Client: What is the target, and what do we start from?

Consultant: The target is the multi-ubiquitin domain-containing protein from Bacteria, and the chain shown may be only one domain of it. The binder is a nanobody, a single antibody domain that reaches its target mainly through three loops, CDR1, CDR2 and CDR3. Both chains are numbered sequentially from their first residue.

Target sequence: MTIVVNGREKTVTGKELSFAQLVALAFDTPPTGENIVFTITYRRGQGEKPEGSLVEGETVKIKKGMIFNVTATDKS
Starting nanobody: QVQLVESGGGLVQPRGSLRLSCAASGFTLYDYRVSWYRQAPGKEREMVSTIVIVTDETNYSDSVKGRFTISRDNAKNTVYLHMNSLKPEDTAVYYCNAWNSPLNPWGQGTQVTVSS

Structure prediction before any mutation:
């Protein structure tokens, strides 16, 4: 199943992605630091509310062509 | 407790092969970006290979492309580094790292020595 993360196509298996999985796949060079906060939003999702956000500990059902934005912010 | 354990290192002749293992306990590697690094004496630690488990995306440093292969066995919660066509320059301590947002565990390393 192909989704888009930060403007790049990603091929994933399964029907769901967790917050942690999206963070792990989103960056070529992992942003690190004590004060890094990740924000995840999506669009073209399943069902009646195809847009939303994902917080730590959550999962979201995925479909082909779903679009994610994963942002790292240093809140120092 | 969260732990990574490397194994499979040793002495090997040039052009030989080894398979390194990185076994995780206390957490599942499926949520992680898993990387192999190496550090030779007097050199900085360098990335060798990485795999994002949920996508199976792999990357390799130019120095190992075509010779090394990273793979995973989710049932054993283990990532492997298959090293072929080994050269003396590959001599180093090899480290396994797993990364996602809250966690960044490292293994203690396994020595690989390629001697002529």
């Amino acid at each position: 199943m192909t989704i888009v993360v930060n403007g790049r196509e990603k091929t994933v298996t399964g029907k769901e992605l967790s917050f942690a999985q999206l963070v792990a796949l989103a960056f070529d060079t992992p942003p690190t630091g004590e004060n890094i906060v990740f924000t995840i939003t999506y669009r073209r999702g399943q069902g009646e509310k195809p847009e939303g956000s994902l917080v730590e500990g959550e999962t979201v059902k995925i479909k082909k062509g779903m679009i994610f934005n994963v942002t790292a912010t240093d809140k120092s | 407790q969260v732990q990574l354990v490397e194994s499979g290192g040793g002495l090997v002749q040039p052009r030989g092969s080894l398979r390194l293992s990185c076994a995780a306990s206390g957490f599942t590697l499926y949520d992680y970006r898993v990387s192999w690094y190496r550090q030779a004496p007097g050199k900085e630690r360098e990335m060798v290979s990485t795999i994002v488990i949920v996508t199976d995306e792999t990357n390799y440093s130019d120095s190992v492309k075509g010779r090394f292969t990273i793979s995973r066995d989710n049932a054993k919660n283990t990532v492997y580094l298959h090293m072929n066509s080994l050269k003396p320059e590959d001599t180093a301590v090899y480290y396994c790292n797993a990364w996602n947002s809250p966690l960044n565990p490292w293994g203690q390393g396994t020595q690989v020595t390629v001697s002529s």

Every structure and every ranking discussed here comes from computation, and no laboratory measurement supports them.

Client: Where does the nanobody sit?

Consultant: It sits on a target helix around Gln21, Val23, Ala24 and Leu25, the loop after it with Phe27, Pro30 and Pro31, and the nearby strand residues Lys10 and Phe38. In the starting model, binder Trp99 in CDR3 covers Val23, Pro30, Pro31, Thr32 and Phe38. Binder Arg33 in CDR1 hydrogen-bonds to the backbone of Ala24 and Phe27. In CDR2, Val52, Val54 and Thr55 rest on Leu25, and Glu57 forms a salt bridge with Lys10. This design is the first running best.

Client: Take the first variant, Arg33 to Trp with Val54 to Leu. Arg33 holds those two backbone hydrogen bonds and lies on Pro30, while Val54 touches Gln21 and Leu25.

Consultant: The variant ranks worse, so the running best is unchanged. The model can't place either new side chain with confidence. Trp can't replace the charged, hydrogen-bonding group of Arg, which probably matters here, but the pair doesn't show how much Leu54 contributes.

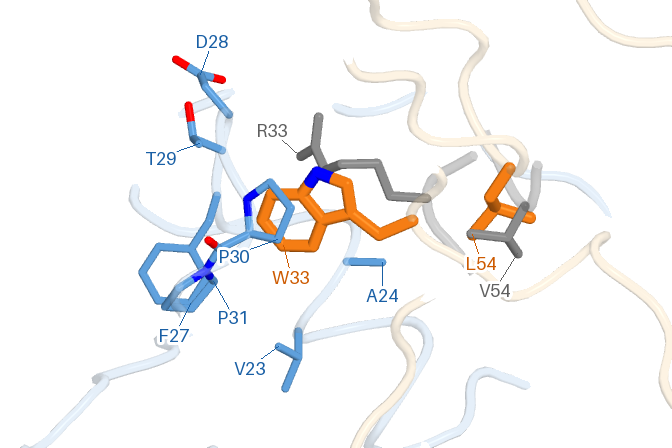
Arg33 to Trp and Val54 to Leu on the binder, with old side chains in gray, new ones in orange, and target residues Ala24, Phe27, Asp28 and Pro30 among those in blue. The close-ups each come from a single predicted structure, whose polar contacts are dashed; the text counts only contacts that most of the models share.

Client: Next, Val54 to His and Thr55 to Val, both in CDR2. Val54 touches Gln21 and Leu25, and Thr55 touches Leu25.

Consultant: Together they are predicted to be neutral, and the running best stays. His54 keeps its contact with Gln21 and adds a side-chain hydrogen bond to that residue's backbone, while Val55 moves its contact to Val12. Trp99 also gains Phe27, but Tyr30 loses Gln21. The gains and losses plausibly offset each other.

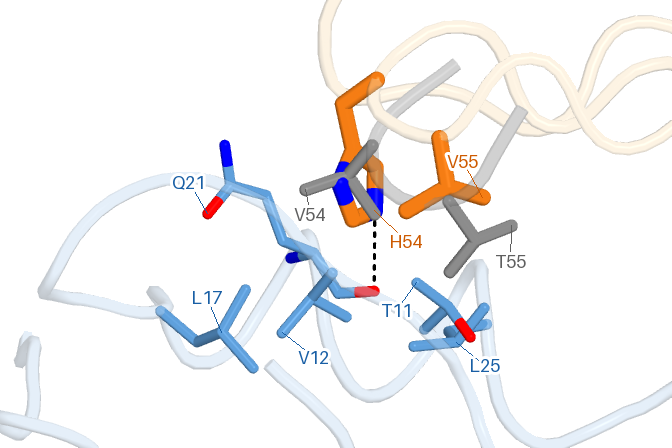
Val54 to His and Thr55 to Val on the binder, beside target residues Val12, Leu17, Gln21 and Leu25.

Client: What about Asp31 to Glu with Val52 to Ile? Asp31 hydrogen-bonds to Gln21, and Val52 rests on Leu25.

Consultant: Predicted affinity falls, and the mutations aren't kept. Both are conservative, each adding one carbon to the side chain, yet neither new residue gets a reliable position. The extra length may fit poorly in a close-packed spot, though the pair doesn't reveal which mutation does the harm.

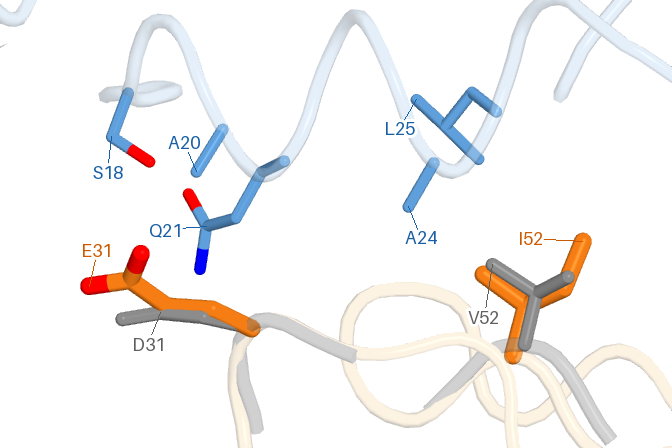
Asp31 to Glu and Val52 to Ile on the binder, beside target residues Gln21, Ala24 and Leu25.

Client: Now Tyr32 to Trp in CDR1 and Ser101 to Gly in CDR3. Tyr32 only grazes Ala24, while Ser101 lies against Phe38.

Consultant: The variant ranks about level with the running best, which carries on unchanged. Trp32 makes the same glancing contact as Tyr32, and Gly101, with no side chain to offer, keeps only slight contact with Val23 and Phe38. Elsewhere, Arg33 gains a hydrogen bond to the backbone of Asp28 and Trp99 reaches Phe27, which may make up for the lost serine contact.

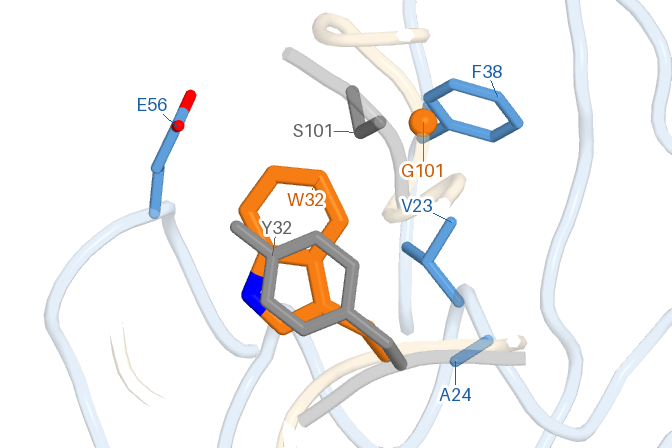
Tyr32 to Trp and Ser101 to Gly on the binder, beside target residues Val23, Ala24 and Phe38.

Client: Then Tyr32 to Phe, together with Thr55 to Ile. Tyr32 still only grazes Ala24, and Thr55 touches Leu25.

Consultant: This pair is predicted to be beneficial, and both mutations join the running best. Phe32 touches Ala24 as lightly as Tyr did. Ile55 reaches Lys10, Val12 and Leu25, and Trp99 adds Ala24, although Tyr30 loses Gln21 and Val54 loses Leu25. A larger, greasier side chain at 55 suits Val12 and Leu25, so it is the likelier source of the gain, but the two mutations were never separated.

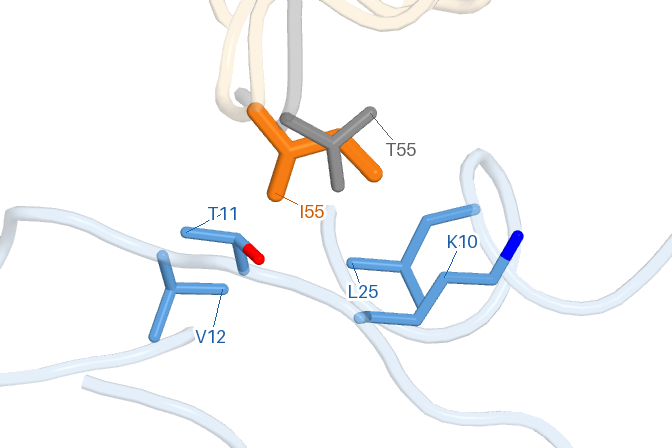
Thr55 to Ile on the binder, beside target residues Lys10, Val12 and Leu25.

Client: From that design, consider Trp99 to Phe and Leu103 to Gly, both in CDR3. Trp99 covers Val23, Ala24, Phe27, Pro30, Pro31 and Phe38, while Leu103 has no steady contact with the target.

Consultant: The variant ranks better, and both mutations are carried forward. Phe99 keeps every one of those contacts except Ala24, and Gly103 still makes none. Arg33 now forms a salt bridge with target Asp28 and Val52 gains Ala24. On the other side, Ser101 loses Phe38 and Glu57 comes near the like-charged Asp28. The new salt bridge may explain the gain, but credit can't be divided between the two mutations.

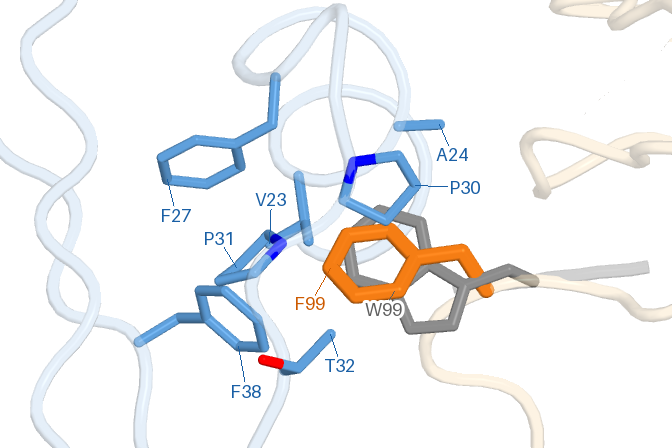
Trp99 to Phe on the binder, beside target residues Val23, Ala24, Phe27, Pro30, Pro31 and Phe38.

Client: Next is a single mutation, Val54 to Met. In the updated design, Val54 touches only Gln21.

Consultant: It is predicted to be neutral, so Val54 stays. The longer Met54 reaches Leu17 and Leu25 as well as Gln21, but Val52 loses its own contact with Leu25. The new contacts may partly just replace an old one.

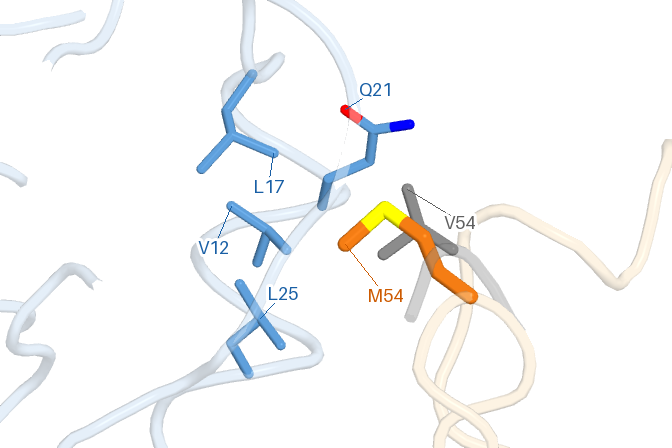
Val54 to Met on the binder, beside target residues Leu17, Gln21 and Leu25.

Client: Arg33 to Val, on its own. Arg33 now hydrogen-bonds to the backbone of Ala24 and Phe27, lies against Ala24 and Asp28, and pairs its charge with Asp28.

Consultant: Predicted affinity falls by a wide margin, and Arg33 is retained. The model gives Val33 no dependable position. Val has neither a charge for Asp28 nor a polar group for the backbone, which likely accounts for the drop.

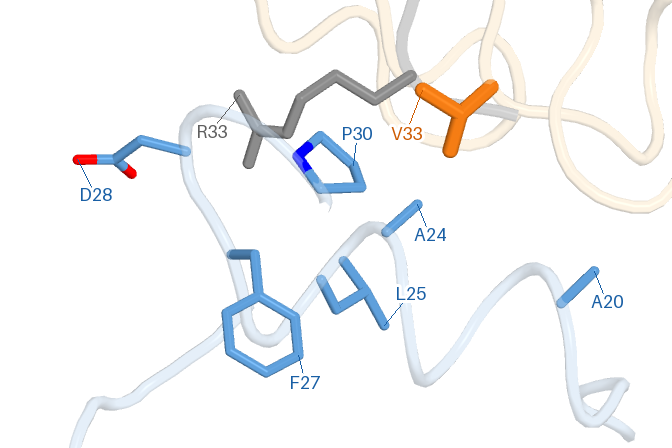
Arg33 to Val on the binder, beside target residues Ala24, Phe27, Asp28 and Pro30.

Client: And Arg33 to Tyr with Phe99 to Val? Arg33 has the contacts just described, and Phe99 covers Val23, Phe27, Pro30, Pro31 and Phe38.

Consultant: This variant ranks far worse and is set aside. Neither Tyr33 nor Val99 is placed with confidence. The pair removes the positive charge facing Asp28 and the aromatic ring facing the prolines at once. Either loss could be damaging, and this variant can't apportion the blame.

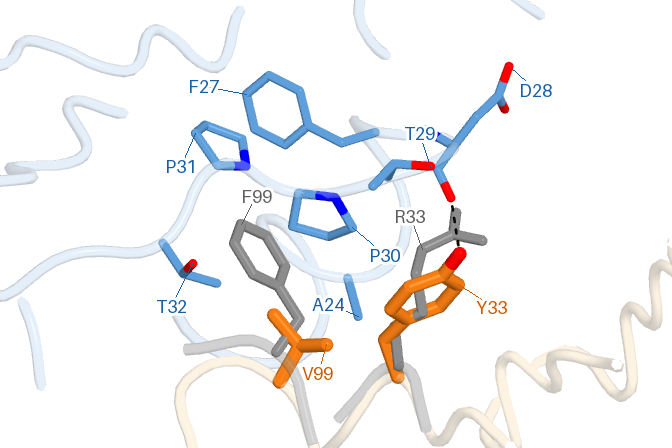
Arg33 to Tyr and Phe99 to Val on the binder, beside target residues Ala24, Phe27, Asp28, Pro30 and Pro31.

Client: Back to CDR2, with Val54 to Ser alone. Val54 touches Gln21.

Consultant: It is predicted to be strongly deleterious, so the running best keeps Val54. Ser54 still touches Gln21, while Val52 loses Leu25. Ser is smaller and more polar than Val, which probably weakens the greasy patch here, but the listed contacts don't fully explain so large a drop.

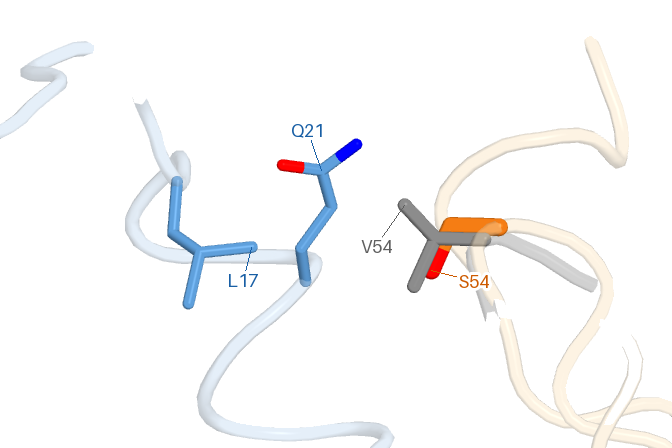
Val54 to Ser on the binder, beside target residues Leu17 and Gln21.

Client: Arg33 to His, again alone. Arg33 has its two backbone hydrogen bonds and its salt bridge with Asp28.

Consultant: It ranks worse, though not as badly as Val did, and Arg33 remains. His33 still touches Ala24 and Asp28, adds Pro30, and hydrogen-bonds to the backbone of Phe27. It loses the hydrogen bond to Ala24 and the salt bridge. His is shorter than Arg and usually uncharged, so it probably does only part of the job.

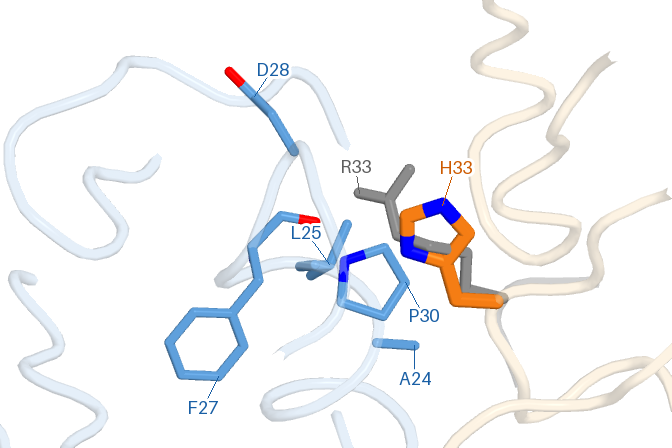
Arg33 to His on the binder, beside target residues Ala24, Phe27, Asp28 and Pro30.

Client: In CDR3, try Phe99 to Trp with Asn104 to Asp. Phe99 covers Val23, Phe27, Pro30, Pro31 and Phe38, and Asn104 has no steady target contact.

Consultant: The pair makes little difference to predicted affinity, and the running best is unchanged. Trp99 covers the same five residues and adds a side-chain hydrogen bond to the backbone of Pro31, while Asp104 stays out of contact. Arg33, however, loses its salt bridge with Asp28 and its contacts with Ala24 and Asp28. What Trp gains may be offset there.

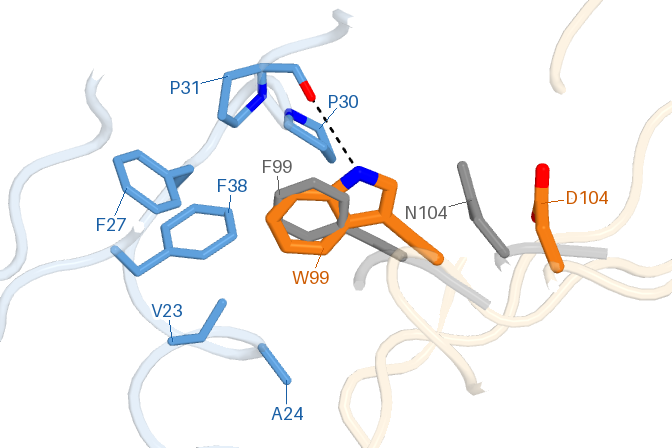
Phe99 to Trp and Asn104 to Asp on the binder, beside target residues Val23, Phe27, Pro30, Pro31 and Phe38.

Client: Ile55 to Tyr with Phe99 to Ile comes next. Ile55 touches Val12 and Leu25, and Phe99 has the same five neighbors.

Consultant: Predicted affinity drops sharply, and neither mutation is adopted. Both new side chains lack a confident position. Tyr55 is bulkier and more polar than Ile, and Ile99 gives up the aromatic ring. Either change could hurt, and the variant doesn't tell them apart.

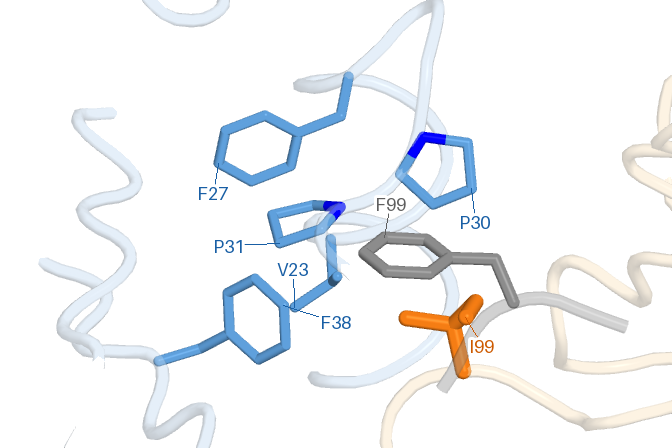
Phe99 to Ile on the binder, beside target residues Val23, Phe27, Pro30, Pro31 and Phe38.

Client: Now Pro102 to Arg, a single mutation in CDR3. Pro102 has no steady contact with the target.

Consultant: It ranks far better, and Arg102 enters the running best. The new side chain lies against target Glu56 and forms a salt bridge with it. Arg33 also gains a hydrogen bond to the backbone of Leu25, Val54 gains Leu17, and Glu57 is no longer close to Asp28. Val52 loses Ala24 and Asn100 loses Val23. An opposite charge facing Glu56 is the likeliest reason, and here one mutation earns the credit.

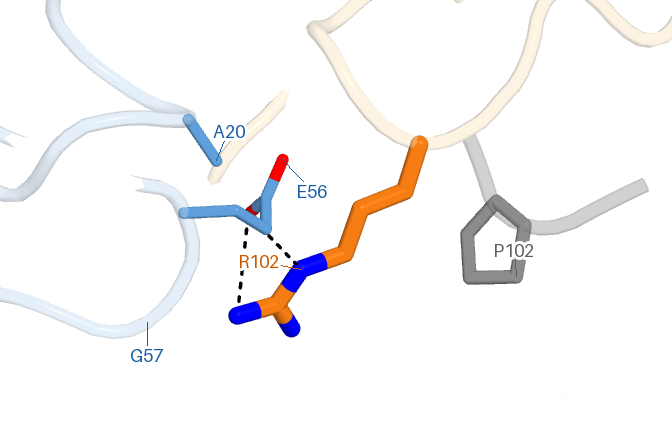
Pro102 to Arg on the binder, beside target residues Ala20, Glu56 and Gly57.

Client: With Arg102 in place, what does Asn97 to Val do? Asn97 only brushes Pro30.

Consultant: It is predicted to be neutral, so Asn97 stays. Val97 makes no steady contact at all. Since the original contact was so slight, there was probably little to lose.

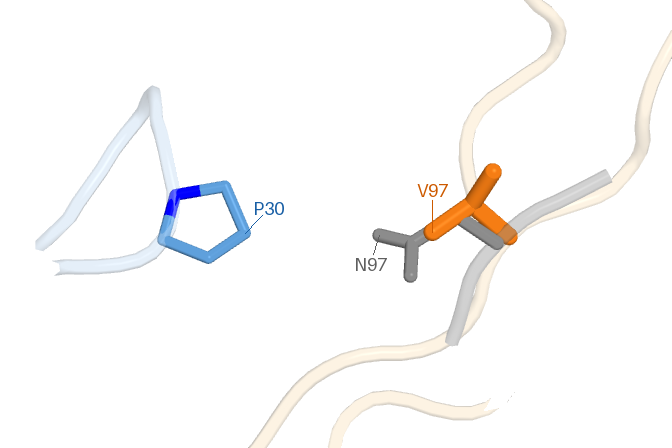
Asn97 to Val on the binder, beside target residue Pro30.

Client: Then Asn100 to Ala with Arg102 to Glu. Asn100 touches Ala20, and Arg102 holds the salt bridge with Glu56.

Consultant: The variant ranks worse, and the running best is kept. Ala100 has only faint contact with Ala20 and Val23. Glu102 leaves Glu56 and just grazes Ala20, though Asp31 gains a contact there. A negative side chain can't pair with negative Glu56, the likely main problem, but the loss of Asn100 may add to it.

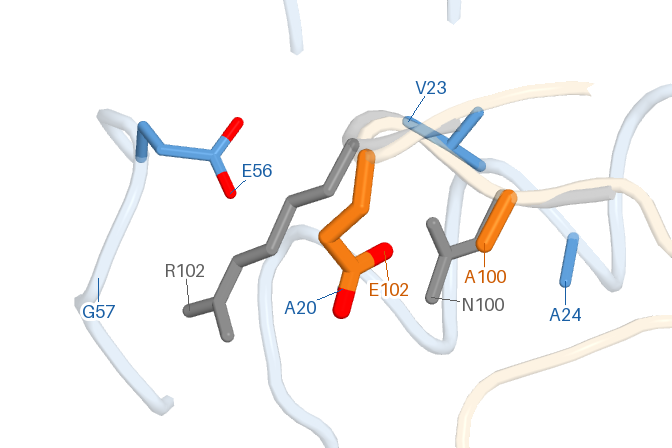
Asn100 to Ala and Arg102 to Glu on the binder, beside target residues Ala20, Val23 and Glu56.

Client: And Phe99 to Pro with Arg102 to Lys? Phe99 covers Val23, Ala24, Phe27, Pro30, Pro31 and Phe38, and Arg102 pairs with Glu56.

Consultant: Predicted affinity collapses, and the variant is dropped. Neither new residue is placed reliably. Lys keeps the positive charge, so the loss of the aromatic ring at 99 is the more likely cause. Whether Lys102 could work beside Phe99 remains unknown.

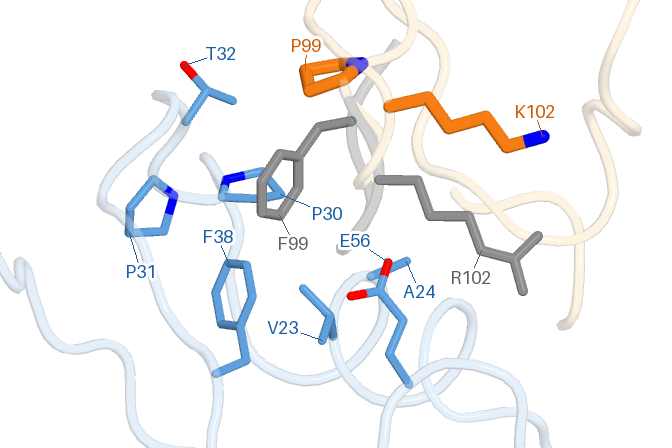
Phe99 to Pro and Arg102 to Lys on the binder, beside target residues Val23, Pro30, Pro31, Phe38 and Glu56.

Client: Last, Arg33 to Asn with Phe99 to Ile. Arg33 hydrogen-bonds to the backbone of Ala24, Leu25 and Phe27 and pairs with Asp28, despite lying near like-charged Lys10. Phe99 has its six neighbors.

Consultant: This one also ranks far worse, and the running best stands. Asn33 keeps hydrogen bonds to the backbone of Ala24 and Phe27 and makes one to Asp28, but it has no charge to form a salt bridge. Ile99 touches only Pro30, and Val54 loses Leu17. The shrunken contact at 99 probably matters a good deal, though the share of each mutation is unresolved.

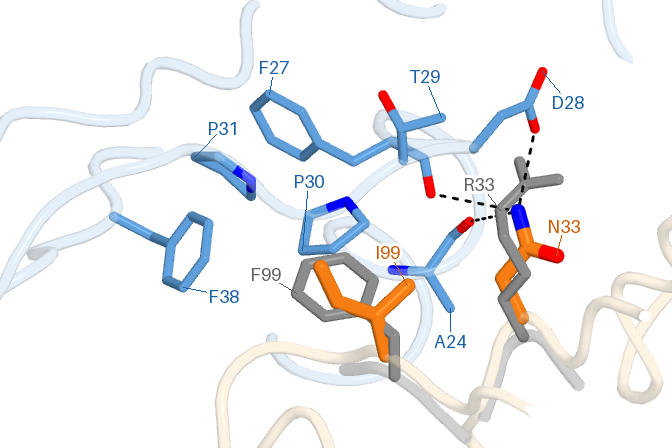
Arg33 to Asn and Phe99 to Ile on the binder, beside target residues Ala24, Phe27, Asp28, Pro30, Pro31 and Phe38.

Client: So which design finishes on top?

Consultant: The one that gained Arg102. It differs from the start by Tyr32 to Phe, Thr55 to Ile, Trp99 to Phe, Pro102 to Arg and Leu103 to Gly, and it is predicted to rank far better than the start.

Final nanobody: QVQLVESGGGLVQPRGSLRLSCAASGFTLYDFRVSWYRQAPGKEREMVSTIVIVIDETNYSDSVKGRFTISRDNAKNTVYLHMNSLKPEDTAVYYCNAFNSRGNPWGQGTQVTVSS

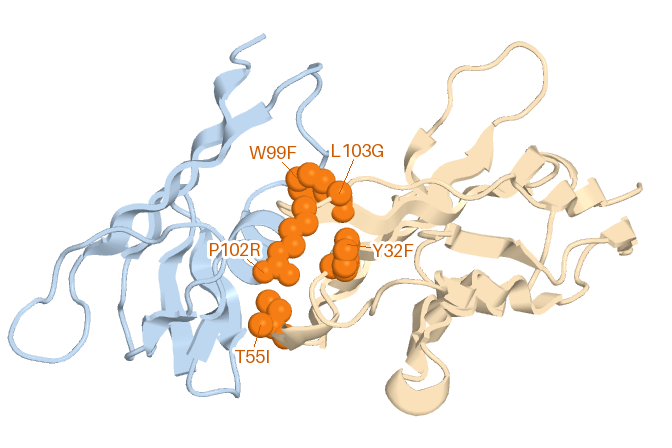
The whole final complex, with the target in pale blue, the binder in pale orange, and the side chains that differ from the start as orange spheres.

Client: What does this target want from a binder, then?

Consultant: The predictions favor a greasy, aromatic center flanked by well-placed charges. At position 99, an aromatic side chain suits the surface formed by Val23, Phe27, Pro30, Pro31 and Phe38. Phe and Trp both serve, whereas every variant with Val, Ile or Pro there ranks far worse, though each carried a second mutation.

Position 33 favors Arg, which combines hydrogen bonds to the helix-end backbone with a charge for Asp28. Val and His, each tested alone, both rank worse. Trp, Tyr and Asn also appear only in losing variants, but always with a partner mutation.

Position 102 favors a positive charge facing Glu56. Arg has clear support as a single mutation, Glu appears in a variant that ranks worse, and Lys remains an open question.

In CDR2, position 55 seems to favor a mid-sized greasy residue such as Ile against Val12 and Leu25, though its gain came alongside Phe32. Position 54 accepts Val or Met, and His was tolerated in a pair, but Ser is best avoided. Asp31 and Val52 are safest left alone, since changing both lowers the ranking. Glu57 faces Lys10 with the opposite charge, a sensible match that no variant tested.

Client: And where is there freedom?

Consultant: Mostly where contact is slight. Asn97 to Val changes little, and position 32 accepts aromatic replacements in the pairs tried. The broader lesson is to protect the aromatic residue at 99 and the arginine at 33, and to look for unpaired target charges, such as Glu56, that a nearby loop residue could reach. Whether any of these designs truly binds is still unknown.